The starting design is a nanobody directed at a DUF985 domain-containing protein. Residues are numbered sequentially along each chain, not by an antibody convention.

Target: MGERPELAAVLDMQPHPEGGWYRETWRSPVEFTPSGYGDTRAAATSIHFLLLPGERSAPHTVRSDELWFWHRGGPLLLNIDGEEIVLGPDVEHGQLLQAVVPGGVSQAARPAGDEYVLVSCIVSPGFDFADFRLD

Starting nanobody: QVQLQESGGGLVQAGGSLRLSCAASGSISSFAFIGWYRQAPGKQRELVAAITSDGKTEYANSVKGRFTISRDNAANTVYLQMNSLKPEDTAVYYCNVVTYDRETGFEHYWGQGTQVTVSS

Co-folded model of the target and the binder:
Amino acid sequence: MGERPELAAVLDMQPHPEGGWYRETWRSPVEFTPSGYGDTRAAATSIHFLLLPGERSAPHTVRSDELWFWHRGGPLLLNIDGEEIVLGPDVEHGQLLQAVVPGGVSQAARPAGDEYVLVSCIVSPGFDFADFRLD
Amino acid sequence: QVQLQESGGGLVQAGGSLRLSCAASGSISSFAFIGWYRQAPGKQRELVAAITSDGKTEYANSVKGRFTISRDNAANTVYLQMNSLKPEDTAVYYCNVVTYDRETGFEHYWGQGTQVTVSS
């Protein structure tokens, strides 16, 4: 393996095709065939997702709903179908701790400033690269 | 820096096979995401096969069991073996490499694409 940034190495993360670093933290052992998917999916999956300064999640879509949960670092700019929201710790001034991106909706993200951003992303029905499209 | 060139596309009868190659002009980092995407007219570019940086392979449901992605590090080449081809596989196929370098950060490389046409 090539060298990773220290935080990505500590968290044992790998490159995501959308950009940033990820590691799957959980995959539900409950499986089903969601209507219109054509095959089985886990009921839900979760990842940790890390963006370092200057990195971004490129515009993409996922078939399933995706929840973003802010954990630490700086604020995150999350674009949902052209509307930008801020995830972060300053709930008293309008930052959100979590958000939902509906399935099929274009999404993108980047750190708001010079700090890294660490989040979890939960996808339900669970994530599969077959459901992933780069815009 | 790195250039990718796909080859091996063409016209083939349903049920046939093709092997796509993606030659890189330089070393592909051992810590890379490697993917084959396809795009049919009027459709989004979809991922069909990938090798993640930990060496695992992933496949779109529509090609699982029929397509195999592999790499030859010595040749700096990535392959997509496509068997049991169907007309629905008709598309332009693109090779994609996402690499990380400590000095320059993430780099995204795409090839120019190779046409695959499957006749019924």

The nanobody uses both loops and framework. In CDR3, Y100 and F106 lie against target W21, and R102 forms a salt bridge with target E3. From the other loops, F33 rests on target P17 and S53 hydrogen-bonds to target Q14. Framework residues Y37, Q44, L47 and W110 cover target F129, R133 and L134. Every structure here, and every gain or loss of binding, is computed rather than measured.

The first trial is S53I, at the CDR2 serine that hydrogen-bonds to target Q14. According to the structural model, binding falls sharply, and no reliable pose emerges. Isoleucine lacks the hydroxyl and adds branched bulk, either of which could disturb this polar contact.

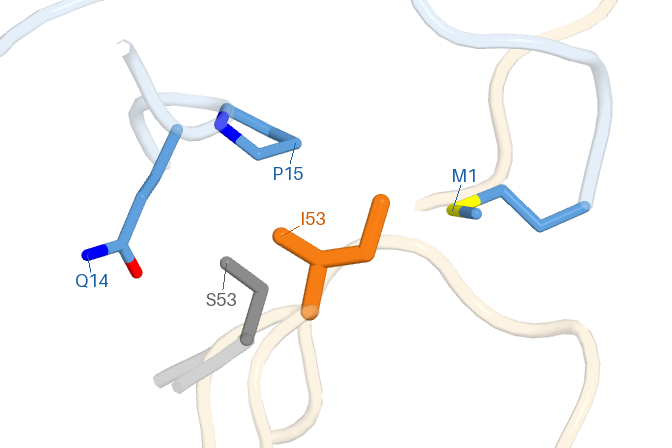
S53I near target M1, Q14 and P15, with the old side chain gray, the new one orange and target residues blue. Here and below, any dashes link polar atoms that lie close in one sampled model; only those that persist from model to model count as bonds in the text.

S53T+Y100G changes the same serine along with the tyrosine lying against target P5 and W21. The prediction is that binding is far down, again without a dependable pose. Threonine keeps a hydroxyl but adds a methyl, while glycine loses the entire ring; their effects cannot be separated.

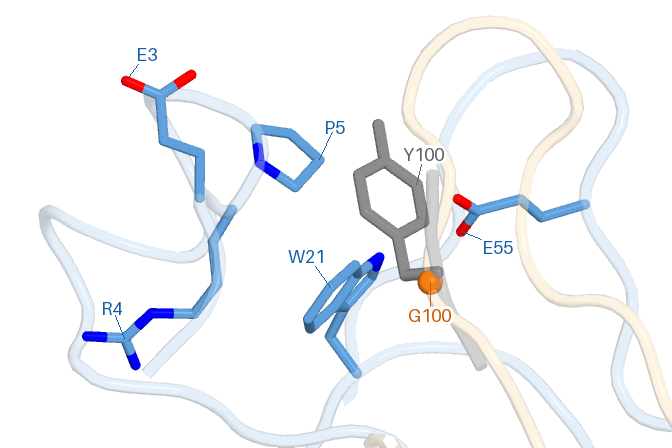
Y100G laid onto the earlier pose, with target E3, R4, P5, W21 and E55.

F106I replaces the CDR3 ring that contacts target P15, G20, W21 and E55. Grafting it onto the working design greatly loosens the predicted grip, leaving the placement uncertain. A flat ring probably fits against glycine backbone and tryptophan in a way that a shorter, branched chain cannot.

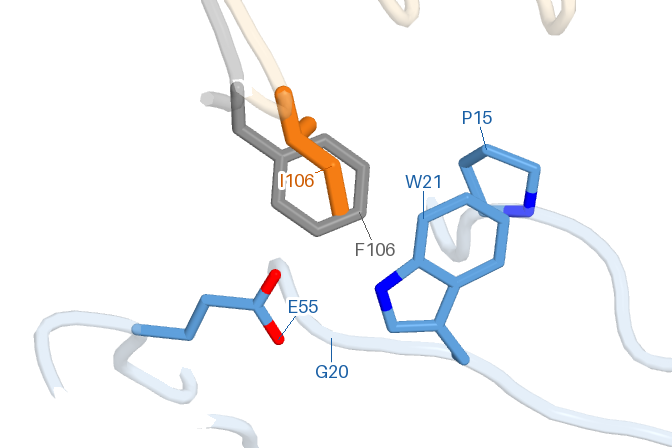
F106I beside target P15, G20, W21 and E55.

D54S+E103D alters a CDR2 aspartate that grazes target Q14 and a CDR3 glutamate with no lasting contact. The modeled complex suggests much weaker binding, with no trustworthy pose. The original contacts do not explain so large a loss.

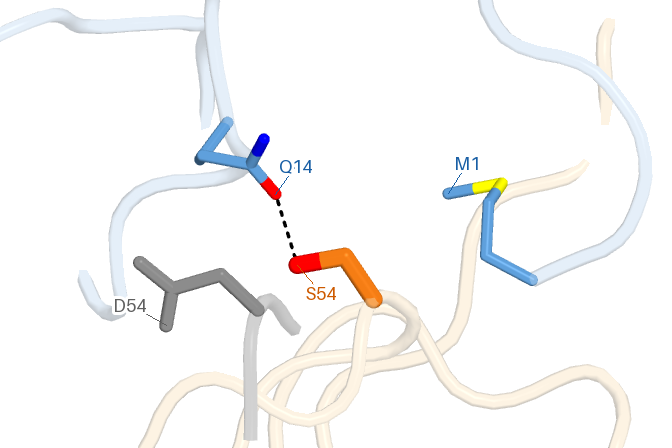
D54S near target M1 and Q14.

D54G removes that aspartate's side chain and its light touch on target Q14. According to the model, binding drops steeply and the nanobody finds no convincing position. Glycine may make CDR2 too flexible to present the neighboring S53.

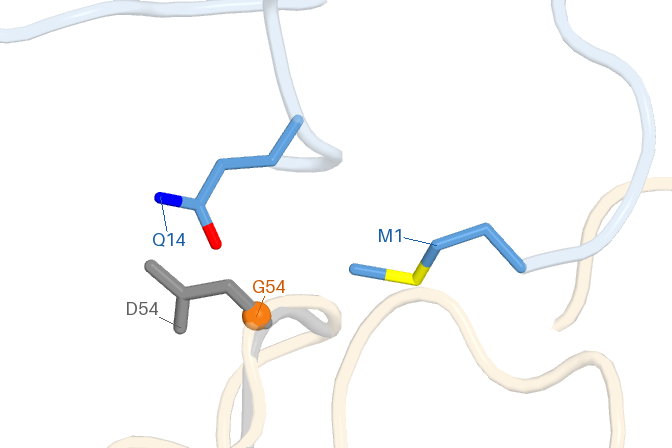
D54G laid onto the earlier pose, near target M1 and Q14.

Y100G+R102S removes both the ring on target P5 and W21 and the salt bridge to target E3. The computed call is that binding is down. G100 only skims the surface, while S102 contacts target P5 and makes a backbone hydrogen bond to target E3. New contacts elsewhere, including a salt bridge from binder K64 to target D128, apparently do not compensate.

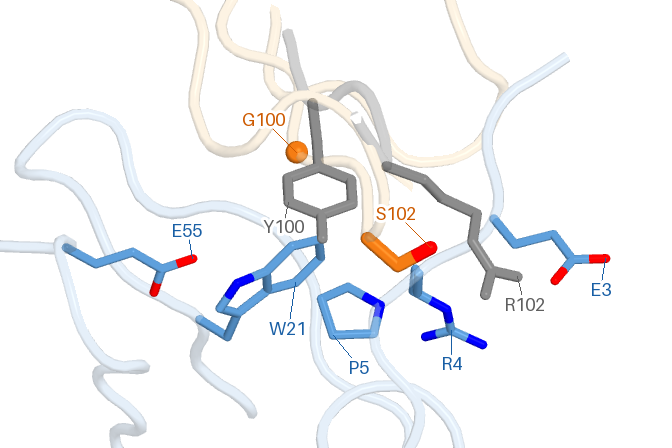
Y100G+R102S with target E3, R4, P5, W21 and E55.

H108F changes a CDR3 histidine that brushes target P17 and G19. Grafting it onto the working design improves the predicted grip. F108 settles against target E18 and G19, and binder N61 gains a hydrogen bond to target D39. The larger, less polar ring probably covers this stretch more fully. H108F is carried forward.

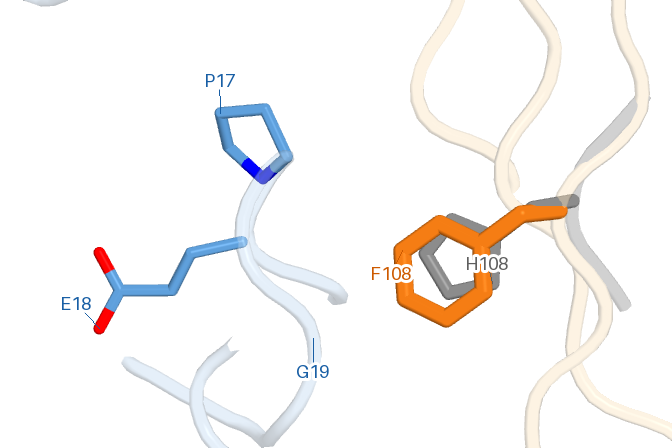
H108F beside target P17, E18 and G19.

T52I changes a CDR2 threonine in faint contact with target Q14, Y22 and F129. The modeled complex suggests tighter binding. I52 presses against target F129, a plausible gain from placing a hydrocarbon side chain beside an aromatic ring. Binder A32 and S53 now lean on target P15, although F31 loses contacts. T52I joins H108F in the working design.

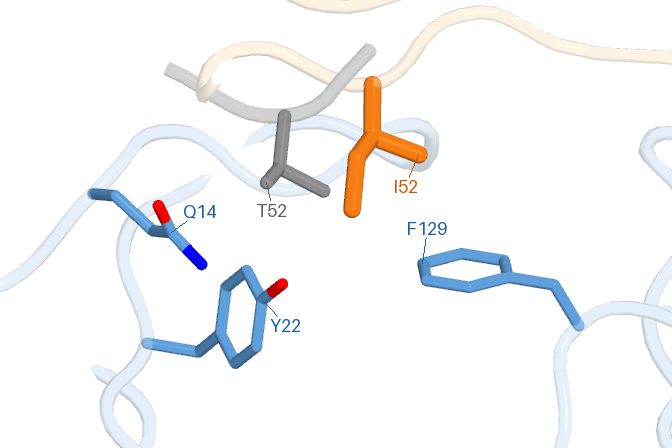
T52I with target Q14, Y22 and F129.

N96G+F106M alters an asparagine at the edge of target L134 and the ring spanning target P15, G19, G20, W21 and E55. According to the model, binding decreases greatly. The pose shifts, G96 makes no stable contact, and M106 loses target P15 and E55. This fits a need for a ring at 106, though the glycine may contribute.

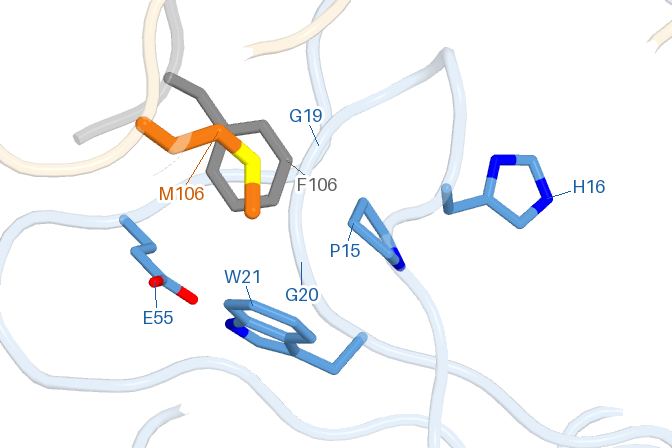
F106M with target P15, H16, G19, G20, W21 and E55.

D54S is now tried alone, at the aspartate that grazes target Q14. The prediction is that binding is about flat, so the working design stands. S54 makes no steady contact, suggesting that the charge is dispensable here. The earlier loss with D54S+E103D could reflect E103D, the combination, or the different background.

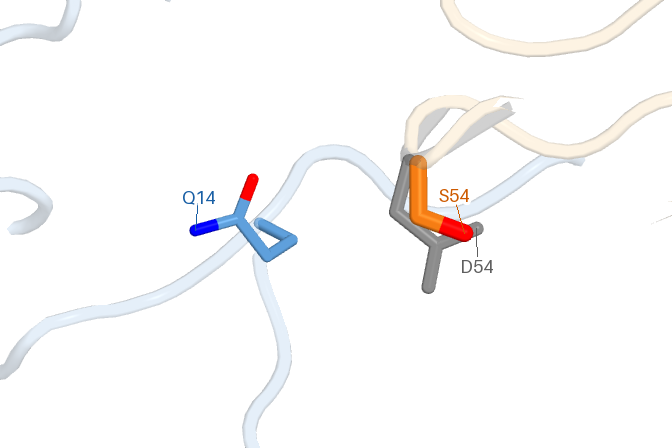
D54S beside target Q14.

Y100K+R102Y replaces the tyrosine on target P5 and W21 and the arginine, which now hydrogen-bonds to the backbone of target R4. The pair loosens the predicted grip. The nanobody adopts a different pose, in which K100 pairs with target D128 but sits near the like-charged target R27, and Y102 has no stable partner. A new salt bridge seems a poor exchange for the original contacts.

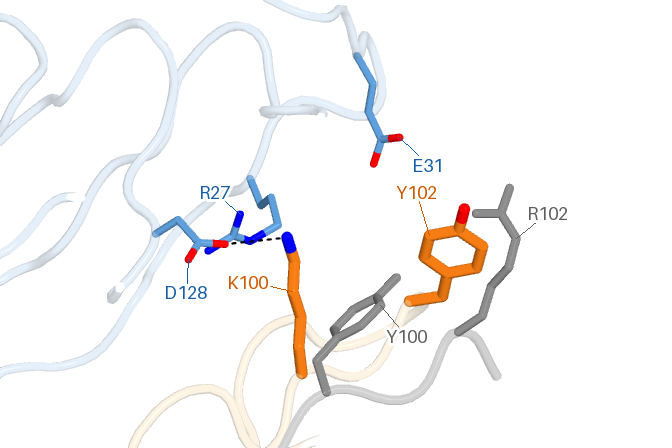
Y100K+R102Y with target R27, E31 and D128, the old binder laid onto the new pose.

F108Y adds a hydroxyl to the ring that now lies against target E18 and A58. The modeled complex suggests weaker binding. Y108 keeps those contacts and even hydrogen-bonds to the backbone of target E18 and G19, so the contacts alone do not explain the loss. Stripping water from the hydroxyl may cost more than the bonds return.

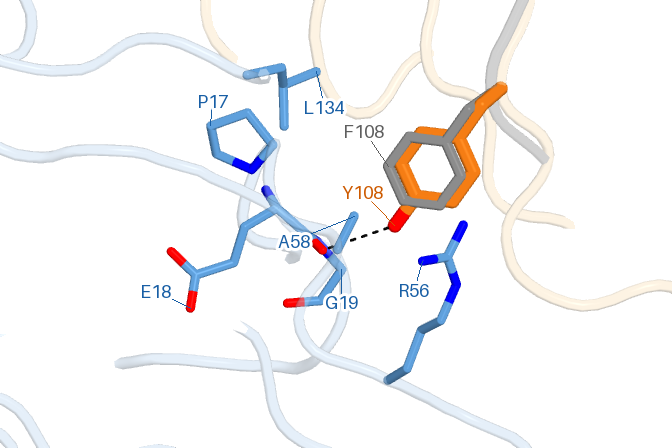
F108Y with target P17, E18, G19, R56, A58 and L134.

S29I changes a CDR1 serine with no persistent target contact. According to the model, binding is essentially unaffected, and the mutation is not kept. Binder R102 regains its salt bridge to target E3, but I29 itself finds no partner. Added hydrophobic surface probably offers little when it does not reach the target.

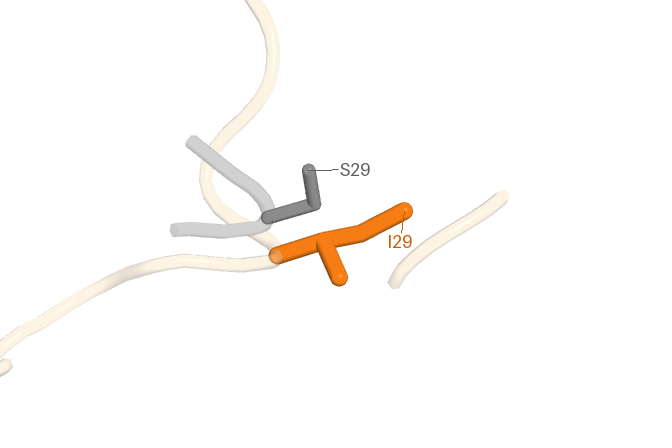
S29I, with no target residue close enough to be drawn.

V98A trims a CDR3 valine that lightly touches target P17. The computed call is that binding is far down. The pose is different, with A98 just reaching target F129. Valine may brace the loop and its neighbors, a role that its slight target contact would conceal.

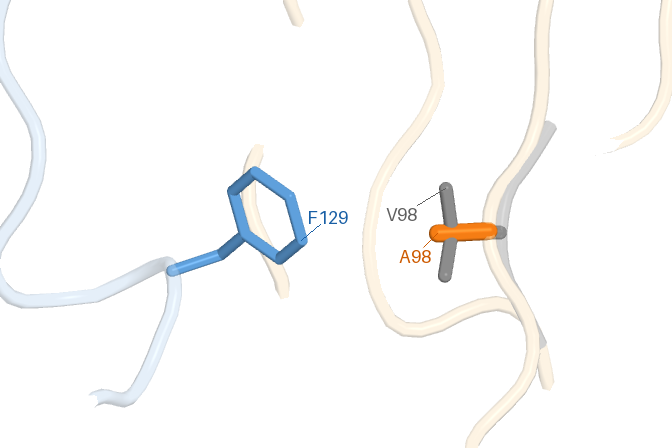
V98A with target F129, the old binder laid onto the new pose.

S30M+E107D changes a CDR1 serine that skims target M1 and a CDR3 glutamate with no steady contact. Grafting the pair onto the working design improves the predicted grip. M30 reaches target E3, P15 and W21, while D107 stays unengaged. Binder A32 also gains contact with target H16, and V98 sits more firmly on target P17. Methionine's long, nonpolar chain is a plausible cause, but neither mutation is tested alone. Both are carried forward.

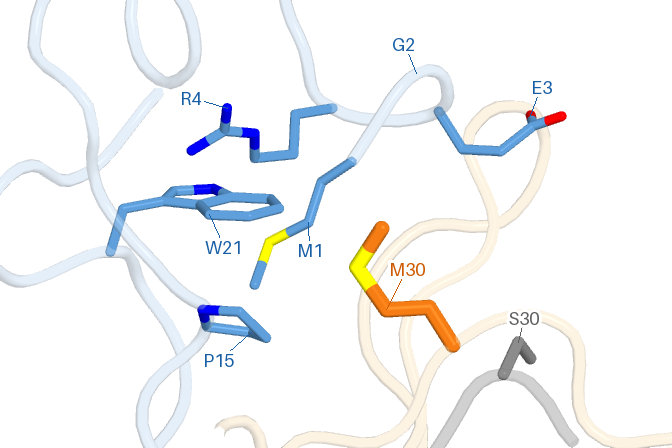
S30M with target M1, G2, E3, R4, P15 and W21.

A32Y+D54Q enlarges the alanine nestled against target P15 and H16 and replaces the aspartate bordering target Q14. The modeled complex suggests far weaker binding, and no credible pose results. Tyrosine may crowd a space suited to a methyl group, although the glutamine could also be responsible.

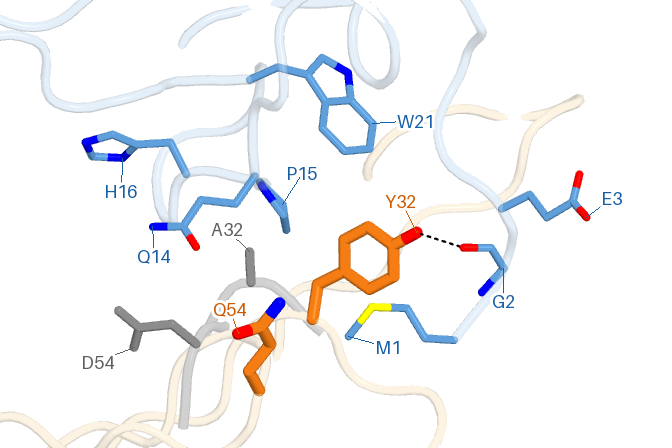
A32Y+D54Q with target M1, G2, E3, Q14, P15, H16 and W21.

Y59H+F108M changes a CDR2 tyrosine that grazes target A130 and the ring now touching target E18, A58 and L134. According to the model, binding decreases sharply. H59 makes no lasting contact, M108 retains only target L134, and binder Y37 loses its hold on target R133 and L134. A flexible chain may fail to span this site as a ring does, but Y59H may share the responsibility.

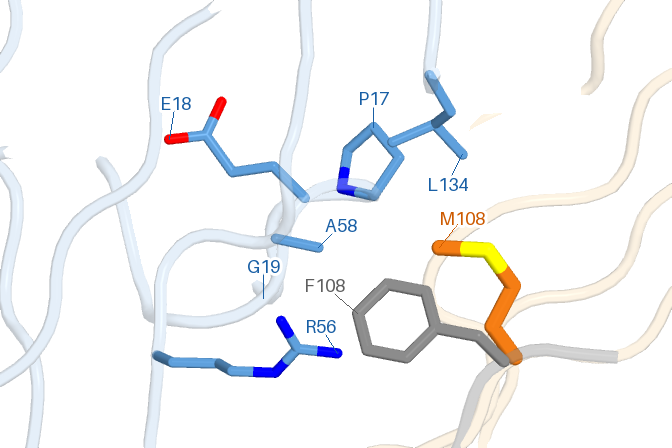
F108M with target P17, E18, G19, R56, A58 and L134.

The best design overall is S30M+T52I+E107D+H108F. It is predicted to bind far better than the starting nanobody, with a confidently modeled interface.

Final nanobody: QVQLQESGGGLVQAGGSLRLSCAASGSISMFAFIGWYRQAPGKQRELVAAIISDGKTEYANSVKGRFTISRDNAANTVYLQMNSLKPEDTAVYYCNVVTYDRETGFDFYWGQGTQVTVSS

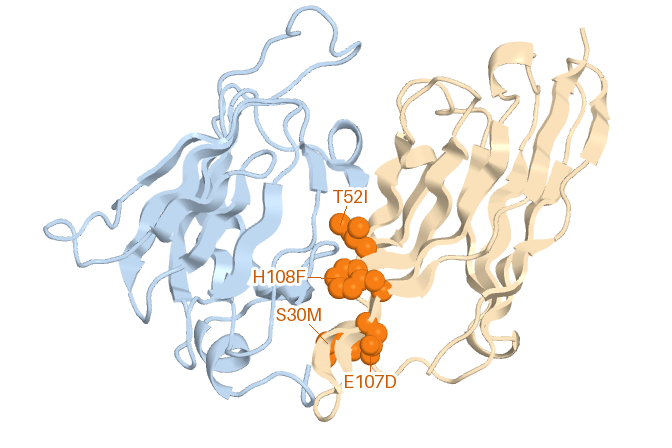
The final complex, target pale blue and binder pale orange, with side chains that differ from the start as orange spheres.

The predictions favor a binder that covers two regions of this target. Around target P15 to W21, they favor phenylalanine at binder 106 and 108, valine at 98, and the small hydroxyl-bearing S53 beside target Q14. Y100, M30 and the compact A32 also fit here, though their evidence comes from paired mutations. Around target F129 to L134, they favor hydrophobic I52 alongside the untested framework contacts of Y37, Q44, L47 and W110.

The predictions weigh against replacing the interface rings with non-aromatic side chains, using the more polar histidine or tyrosine at 108, adding branched bulk at 53, shrinking 98, or putting glycine at 54. In these models, close nonpolar fit is the likeliest source of gains, and an added hydrogen bond or salt bridge does not by itself make a better design.